# Designing a minibinder against a chagasin domain protein

The target is the proteinase inhibitor I42 chagasin domain-containing protein from an Acidobacteriota bacterium.

Target sequence: MSGASPSLVALLLLVSCATSPIDPRTVRLDAEFTLAPGQTAQVEGGGLRVTFYGVSADSRCPTGVTCVWEGDAVVVLAVRPSGSAASRSELHTSGRYPAEAEVGGYRVRLAYLAPLPRADAAPTPAEYRATLLVLRK

Starting binder sequence: GYIKRLKDGLKYFEPNENNREIYEKMLKKVREVIKSSDDEEDYEKAKKLAKELVKEFGLDEDGLDFMLYWISQ

Predicted structure:
């Protein structure tokens, strides 16, 4: 005689089906992640939060255009170590300028910024996506 | 104006199935202020509204800081 019993343990594990819209995304160290403006990432372990604010300047060479150099864009981040106030970091897409900041024992690096400008228009503020990487110092 | 900038900034909370109700309530409140206000160029009024949204809807410190950044642009 075999009784098939439904697992009540699995039902108990589904107590919370929704995430708070306020909670940041959790990201891993040493792995790229992408933010839209206003999104916050929290590094696993809770030691650092990163919020993408926007792009303060974008002079990158547009798609389909021949330029003498690649250009540069400035990505504005707020970076908050656990237990501290946020600091603002400005990271550049060009190798001519800093693409990395050290904050709270971490290194925050801009891996790339999408999209490139089109020949006839810069991206709108909402279109930007910043791909970032967080490393331990 | 500043209150209209605040409205535009709410879309960065990325409405989805989990946060749609909160997003829609925040948006409704801001639209009512825009309709009832003759002074959308009042930065302090926009800042006060942002703080009220944080308090009423349980937004966190990083969300408030982003809204204040956005309306200051």
């Amino acid at each position: 005689m075999s009784g098939a019993s439904p697992s009540l343990v699995a039902l108990l594990l589904l107590v919370s089906c929704a995430t708070s819209p306020i909670d940041p995304r959790t990201v891993r160290l040493d792995a790229e992640f992408t933010l839209a403006p206003g999104q916050t990432a929290q590094v696993e372990g809770g030691g650092l939060r990163v919020t993408f604010y926007g792009v303060s300047a974008d002079s990158r060479c547009p798609t389909g255009v021949t330029c003498v150099w690649e250009g540069d864009a400035v990505v504005v981040l707020a970076v908050r170590p656990s237990g501290s106030a946020a600091s603002r970091s400005e990271l550049h897409t060009s190798g001519r300028y800093p693409a990395e900041a050290e904050v709270g024992g971490y290194r925050v690096r801009l891996a790339y910024l999408a999209p490139l400008p089109r020949a006839d228009a810069a991206p709108t503020p909402a279109e930007y996506r910043a791909t970032l990487l967080v490393l331990r110092k | 104006g500043y209150i209209k900038r605040l409205k535009d900034g709410l879309k960065y909370f990325e409405p989805n199935e989990n946060n749609r109700e909160i997003y829609e309530k925040m948006l409704k409140k801001v639209r009512e202020v825009i309709k009832s206000s003759d002074d959308e160029e009042d930065y302090e009024k926009a800042k006060k509204l942002a703080k009220e949204l944080v308090k009423e809807f349980g937004l966190d410190e990083d969300g408030l800081d982003f809204m204040l950044y956005w309306i200051s642009q």

All structures and binding outcomes here are computer predictions, not measurements.

## Helices 1, 2 and 4 of the binder

Trial 1 makes Y12L+Y69K, and the variant's predicted grip on the target is far looser. In the starting design, our first reference, binder Y12 on helix 1 rests against target P37 and A126, while Y69 on helix 4 meets target Y53 and R88. With both rings gone, the binder cannot be placed reliably. Lost aromatic packing is a plausible cause, but the pair cannot tell us which mutation matters.

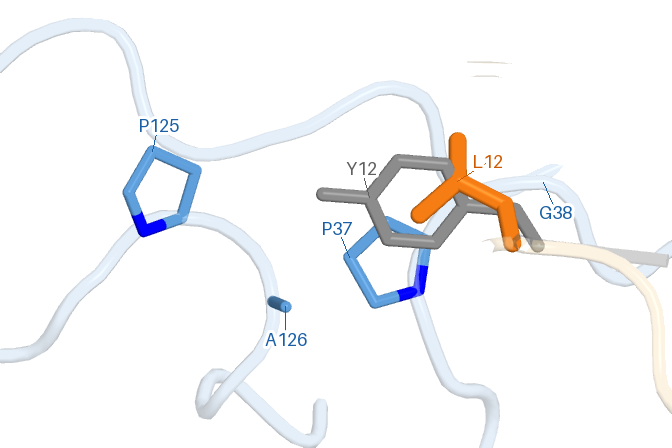
Y12L laid onto the earlier pose near target P37, G38, P125 and A126, with the old side chain gray, the new one orange and target residues blue. The close-ups each come from a single predicted structure, whose polar contacts are dashed; the text counts only contacts that most of the models share.

Trial 2 applies G63L, which is predicted to benefit binding. The glycine has no steady target contact, whereas leucine just reaches target I22 and G38. So light a contact may not be the whole explanation: leucine also favors a helix more than glycine does, and may steady helix 4. G63L joins the reference.

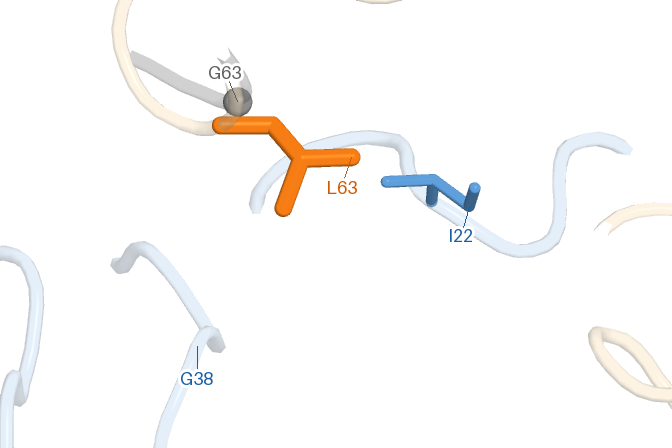
G63L beside target I22 and G38.

In trial 3, N19E likely ties with the reference on binding. This helix 2 side chain trades contact with target P21 for target I22, and its new charge finds no salt bridge. The exchange appears even, and the reference keeps N19.

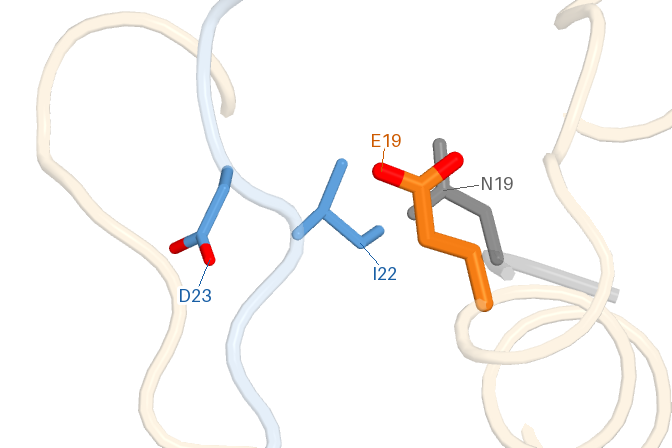
N19E near target I22 and D23, with the old binder laid onto the new pose.

## The target surface around P37, G38 and Y53

Trial 4 makes F66Y, and the modelled grip is tighter than before. Both rings lie against target P37, G38 and Y53, while binder W70 loses contact with target P125. Tyrosine adds a polar hydroxyl that could suit a partly exposed site, but no new hydrogen bond appears, so the contacts leave the gain unexplained. Y66 is carried forward.

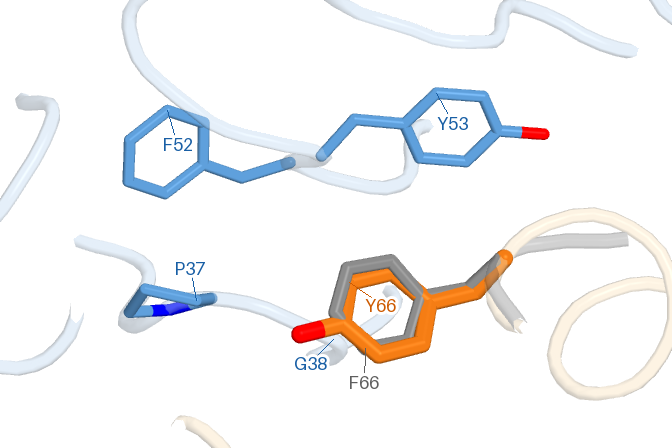
F66Y among target P37, G38, F52 and Y53.

Applied in trial 5, Y66M is predicted to be highly detrimental to binding. Methionine keeps target G38 and Y53 and adds a backbone hydrogen bond with Y53, but lets go of P37. Elsewhere, binder Y12 shifts its contacts and E14 loses its salt bridge to target R129. A flexible chain may position the binder less well than a flat ring, and Y66 stays.

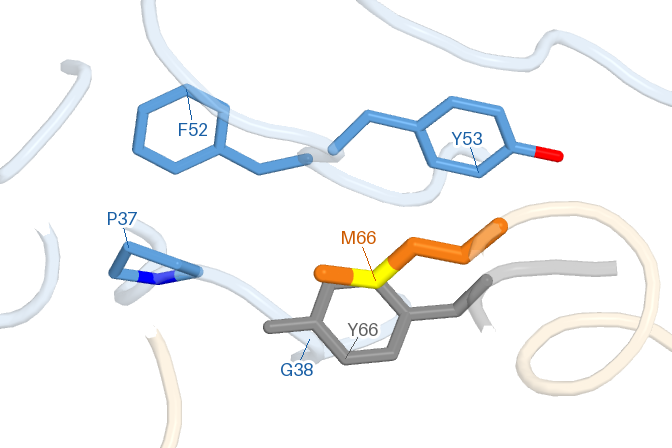
Y66M among target P37, G38, F52 and Y53.

In trial 6, F13Q+Y66A likely loses heavily to the reference on binding. Binder F13, in a loop, had covered target I22 and G38; glutamine instead hydrogen-bonds to the backbone of target P37. Alanine at 66 reaches only target Y53, and binder D65 loses its salt bridge to target R80. Removing both rings probably sacrifices too much packing, though their shares cannot be separated.

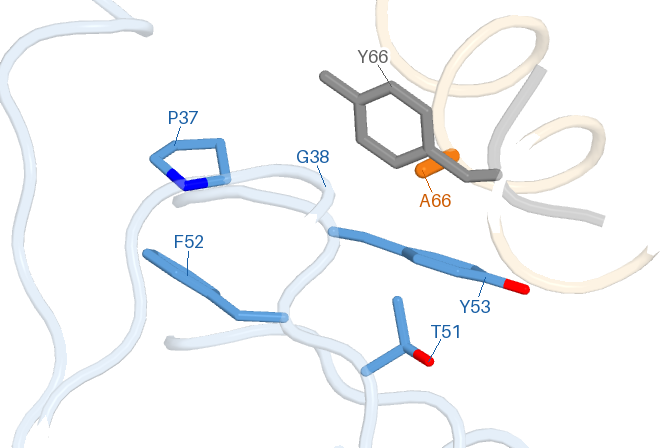
Y66A with target P37, G38, T51, F52 and Y53.

## The binder's first loop and the end of helix 4

Trial 7 makes E14Y, and the predicted grip is looser. Glutamate pairs with target R129, whereas tyrosine only grazes target P37. The neutral ring apparently offers too little to replace a charge pair, so E14 stays.

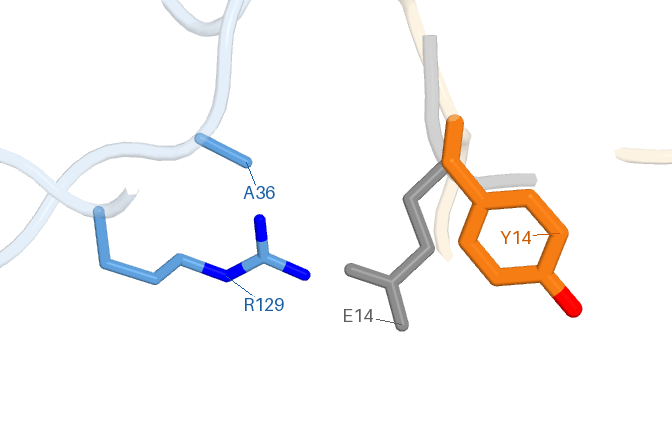
E14Y near target A36 and R129.

Trial 8 applies Y69N, which is predicted to harm binding severely. The tyrosine spans target Y53, V76 and R88, and with asparagine no dependable binding arrangement emerges. A broad ring can lie against aromatic, aliphatic and arginine side chains alike, which a short polar amide probably cannot match. The reference keeps Y69.

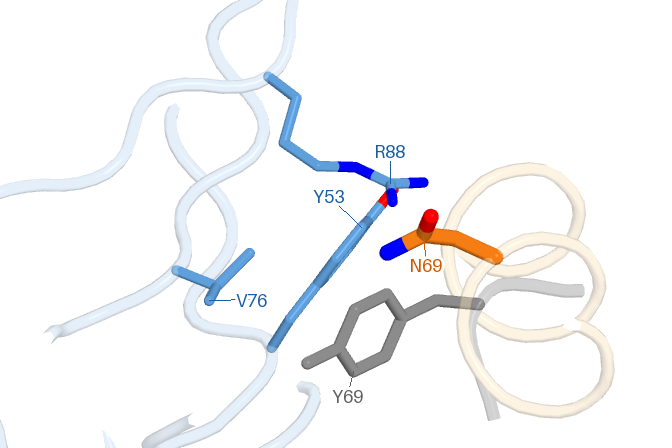
Y69N laid onto the earlier pose beside target Y53, V76 and R88.

In trial 9, E14Y+W70R likely loses on binding by a wide margin. Position 14 again gives up target R129, now with no steady contact in return. Binder W70 only brushes target Y53 and G54, while arginine hydrogen-bonds to the Y53 backbone. The pair fares worse than E14Y alone, suggesting that W70R adds a cost in this setting despite that bond. Neither mutation is kept.

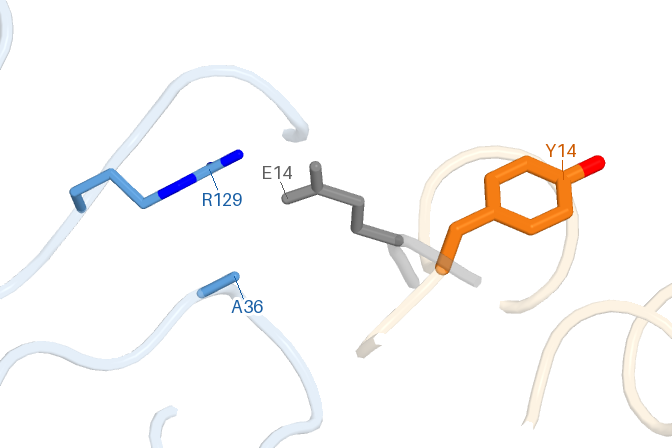
E14Y with target A36 and R129.

## The target surface around I22

Trial 10 makes N19E+L63M, and the computed grip is tighter. Binder N19 had skimmed target P21 and I22; glutamate settles against that isoleucine. Meanwhile position 63 loses its steady contact with target I22. These contacts do not readily explain the gain. N19E tied on an earlier reference and L63M is untested alone, so the credit belongs to the pair, and both are carried forward.

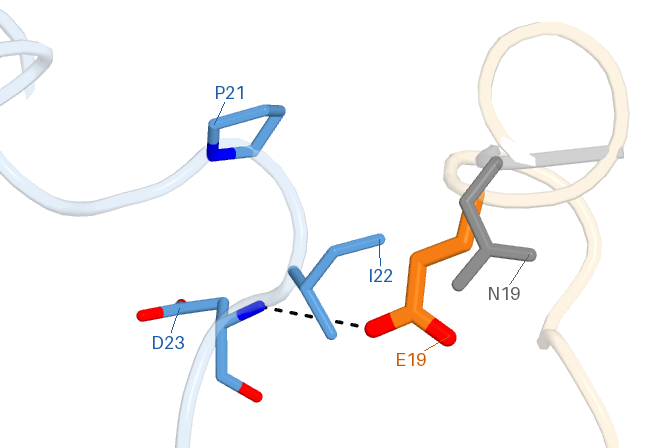
N19E beside target P21, I22 and D23.

Applied in trial 11, F13M is predicted to benefit binding. Phenylalanine touches target I22, G38 and Q39, while methionine keeps only G38. A slimmer, flexible side chain may let the loop sit more comfortably while remaining nonpolar, although the contacts alone do not show why it helps. M13 enters the reference.

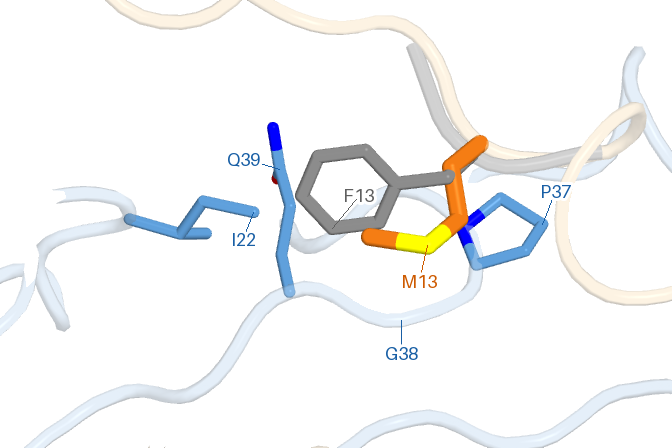
F13M near target I22, P37, G38 and Q39.

## Helix 4 along target R49, Y53 and R80

In trial 12, D62V likely loses badly to the reference on binding. Aspartate forms salt bridges with target R49 and R80. Valine instead lies against target T51 and Y53, with a backbone hydrogen bond to Y53. The binder's neighboring acids change too: D60 loses target R49, and D65 swaps target R80 for Y53 and R88. D62 seems to organize a charge network that the new contacts cannot replace.

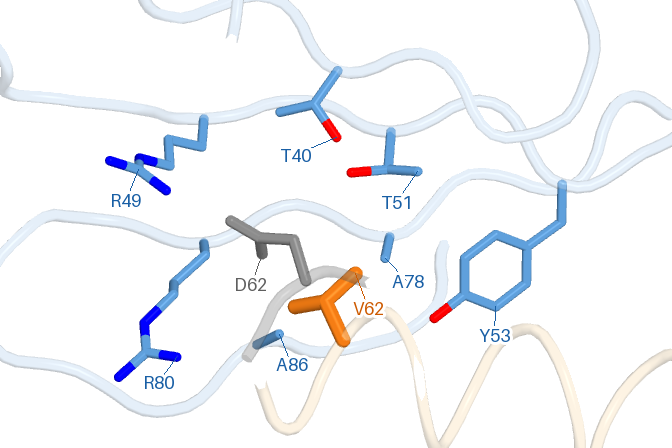
D62V with surrounding target residues including R49, T51, Y53 and R80.

Trial 13 makes D62E+Y69P, and the expected grip is far looser. The reference holds target R49 and R80 through D62, and target Y53, V76 and R88 through Y69; the variant has no trustworthy placement. Glutamate keeps the charge but lengthens the reach, while proline removes the aromatic ring and tends to disrupt helices. Either could contribute, so this does not establish whether E62 alone is tolerated.

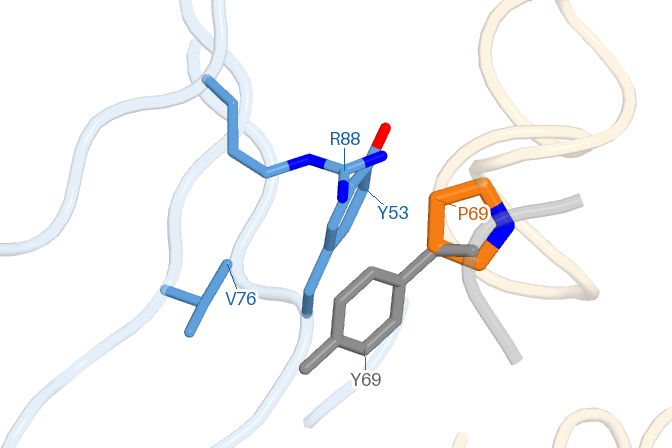
Y69P laid onto the earlier pose beside target Y53, V76 and R88.

Trial 14 applies D62Y, predicted to be strongly detrimental to binding. Tyrosine still reaches target R49 and R80, and hydrogen-bonds to R80, but cannot reproduce the aspartate's salt bridges. Binder D65 also loses its pairing with target R80. Touching these arginines is apparently no substitute for complementing their charge, and D62 stays.

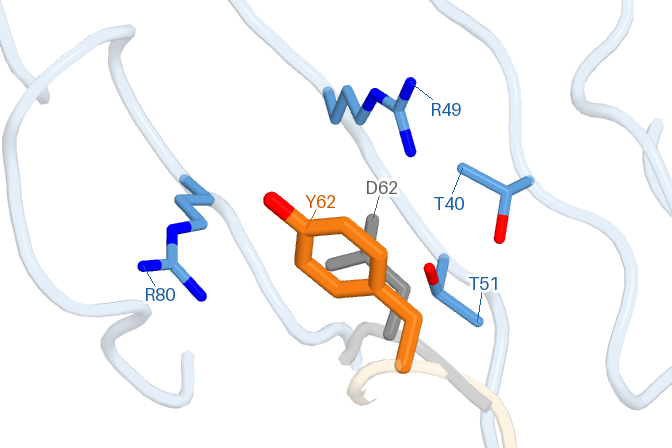
D62Y among target T40, R49, T51 and R80.

In trial 15, Y66F likely loses heavily on binding. The ring still meets target P37, G38 and Y53, and binder W70 even gains a hydrogen bond to the Y53 backbone. The direction agrees with trial 4, with a larger effect in this later background. The contacts again do not reveal why the hydroxyl matters, and Y66 is retained.

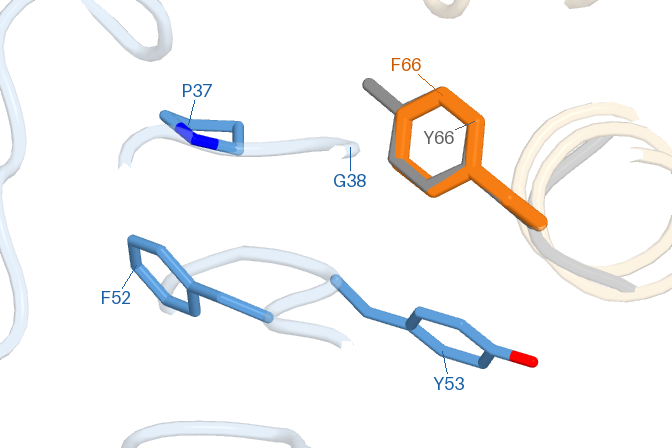
Y66F among target P37, G38, F52 and Y53.

Trial 16 makes D62P, and the predicted grip is much looser. The binder finds no convincing position on the target. Proline has no charge to offer target R49 and R80, as aspartate did, and may also distort the start of helix 4. Lost charge is the feature it shares with valine and tyrosine here.

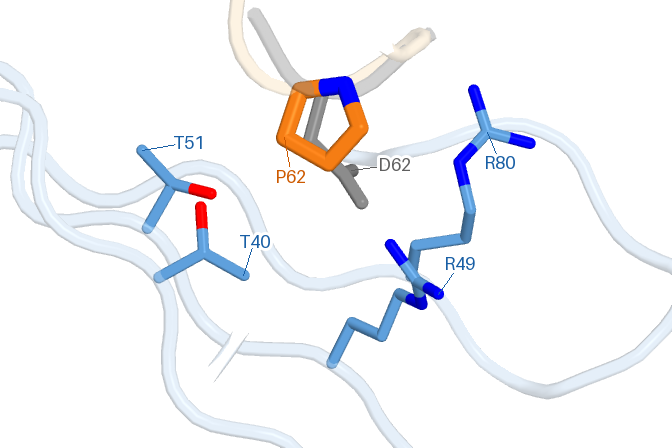
D62P laid onto the earlier pose near target T40, R49, T51 and R80.

Applied in trial 17, D65I is predicted to weaken binding greatly. Isoleucine exchanges the salt bridge with target R80 for packing against target Y53. Binder E61 also loses target R80, and Y69 loses target R88. As with D62V, replacing an acid with a nonpolar side chain seems to unsettle its neighbors, and the reference is unchanged.

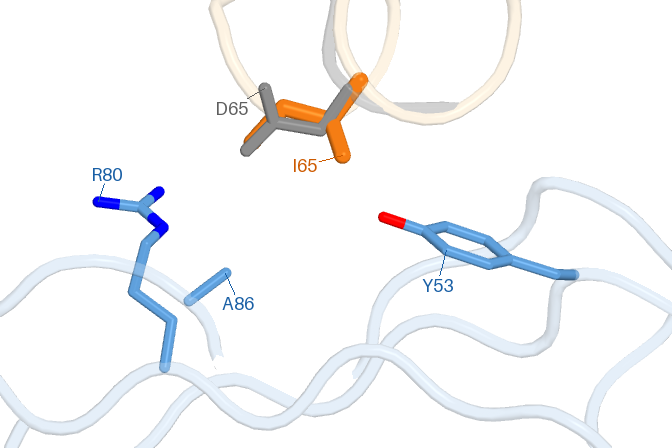
D65I near target Y53, R80 and A86.

## The interface as a whole

The best design is the reference from trial 11. It carries F13M+N19E+G63M+F66Y relative to the start and is predicted to bind far better, with a confidently modelled interface.

Final binder sequence: GYIKRLKDGLKYMEPNENEREIYEKMLKKVREVIKSSDDEEDYEKAKKLAKELVKEFGLDEDMLDYMLYWISQ

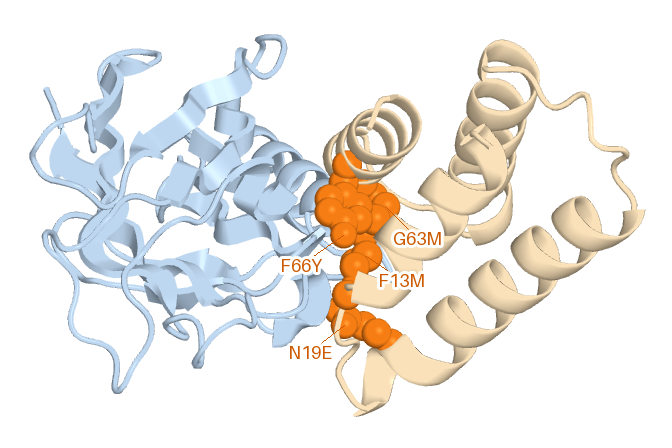
The whole final complex, with the target pale blue, the binder pale orange and side chains that differ from the start as orange spheres.

The predictions favor a binder that brings acids to the target's arginines. Binder D62 bridges target R49 and R80, supported by D60 at R49 and by E61 and D65 at R80, while binder E14 pairs with target R129. They also favor two tyrosines on helix 4: Y66 against target P37, G38 and Y53, and Y69 against target Y53, V76 and R88.

Around this center, they prefer methionine to phenylalanine at binder position 13, beside target G38, and favor E19 with M63, both of which touch target I22 in the final complex. Binder I22 and L59 cover target P21, and binder Y12 meets target P125 and A126, though none of these three is tested alone.

The changes to avoid are uncharged replacements at binder positions 14, 62 and 65, and loss of either helix 4 tyrosine, even to phenylalanine at 66. In these predictions, extra packing or a new hydrogen bond does not repay the loss of those charges or tyrosines.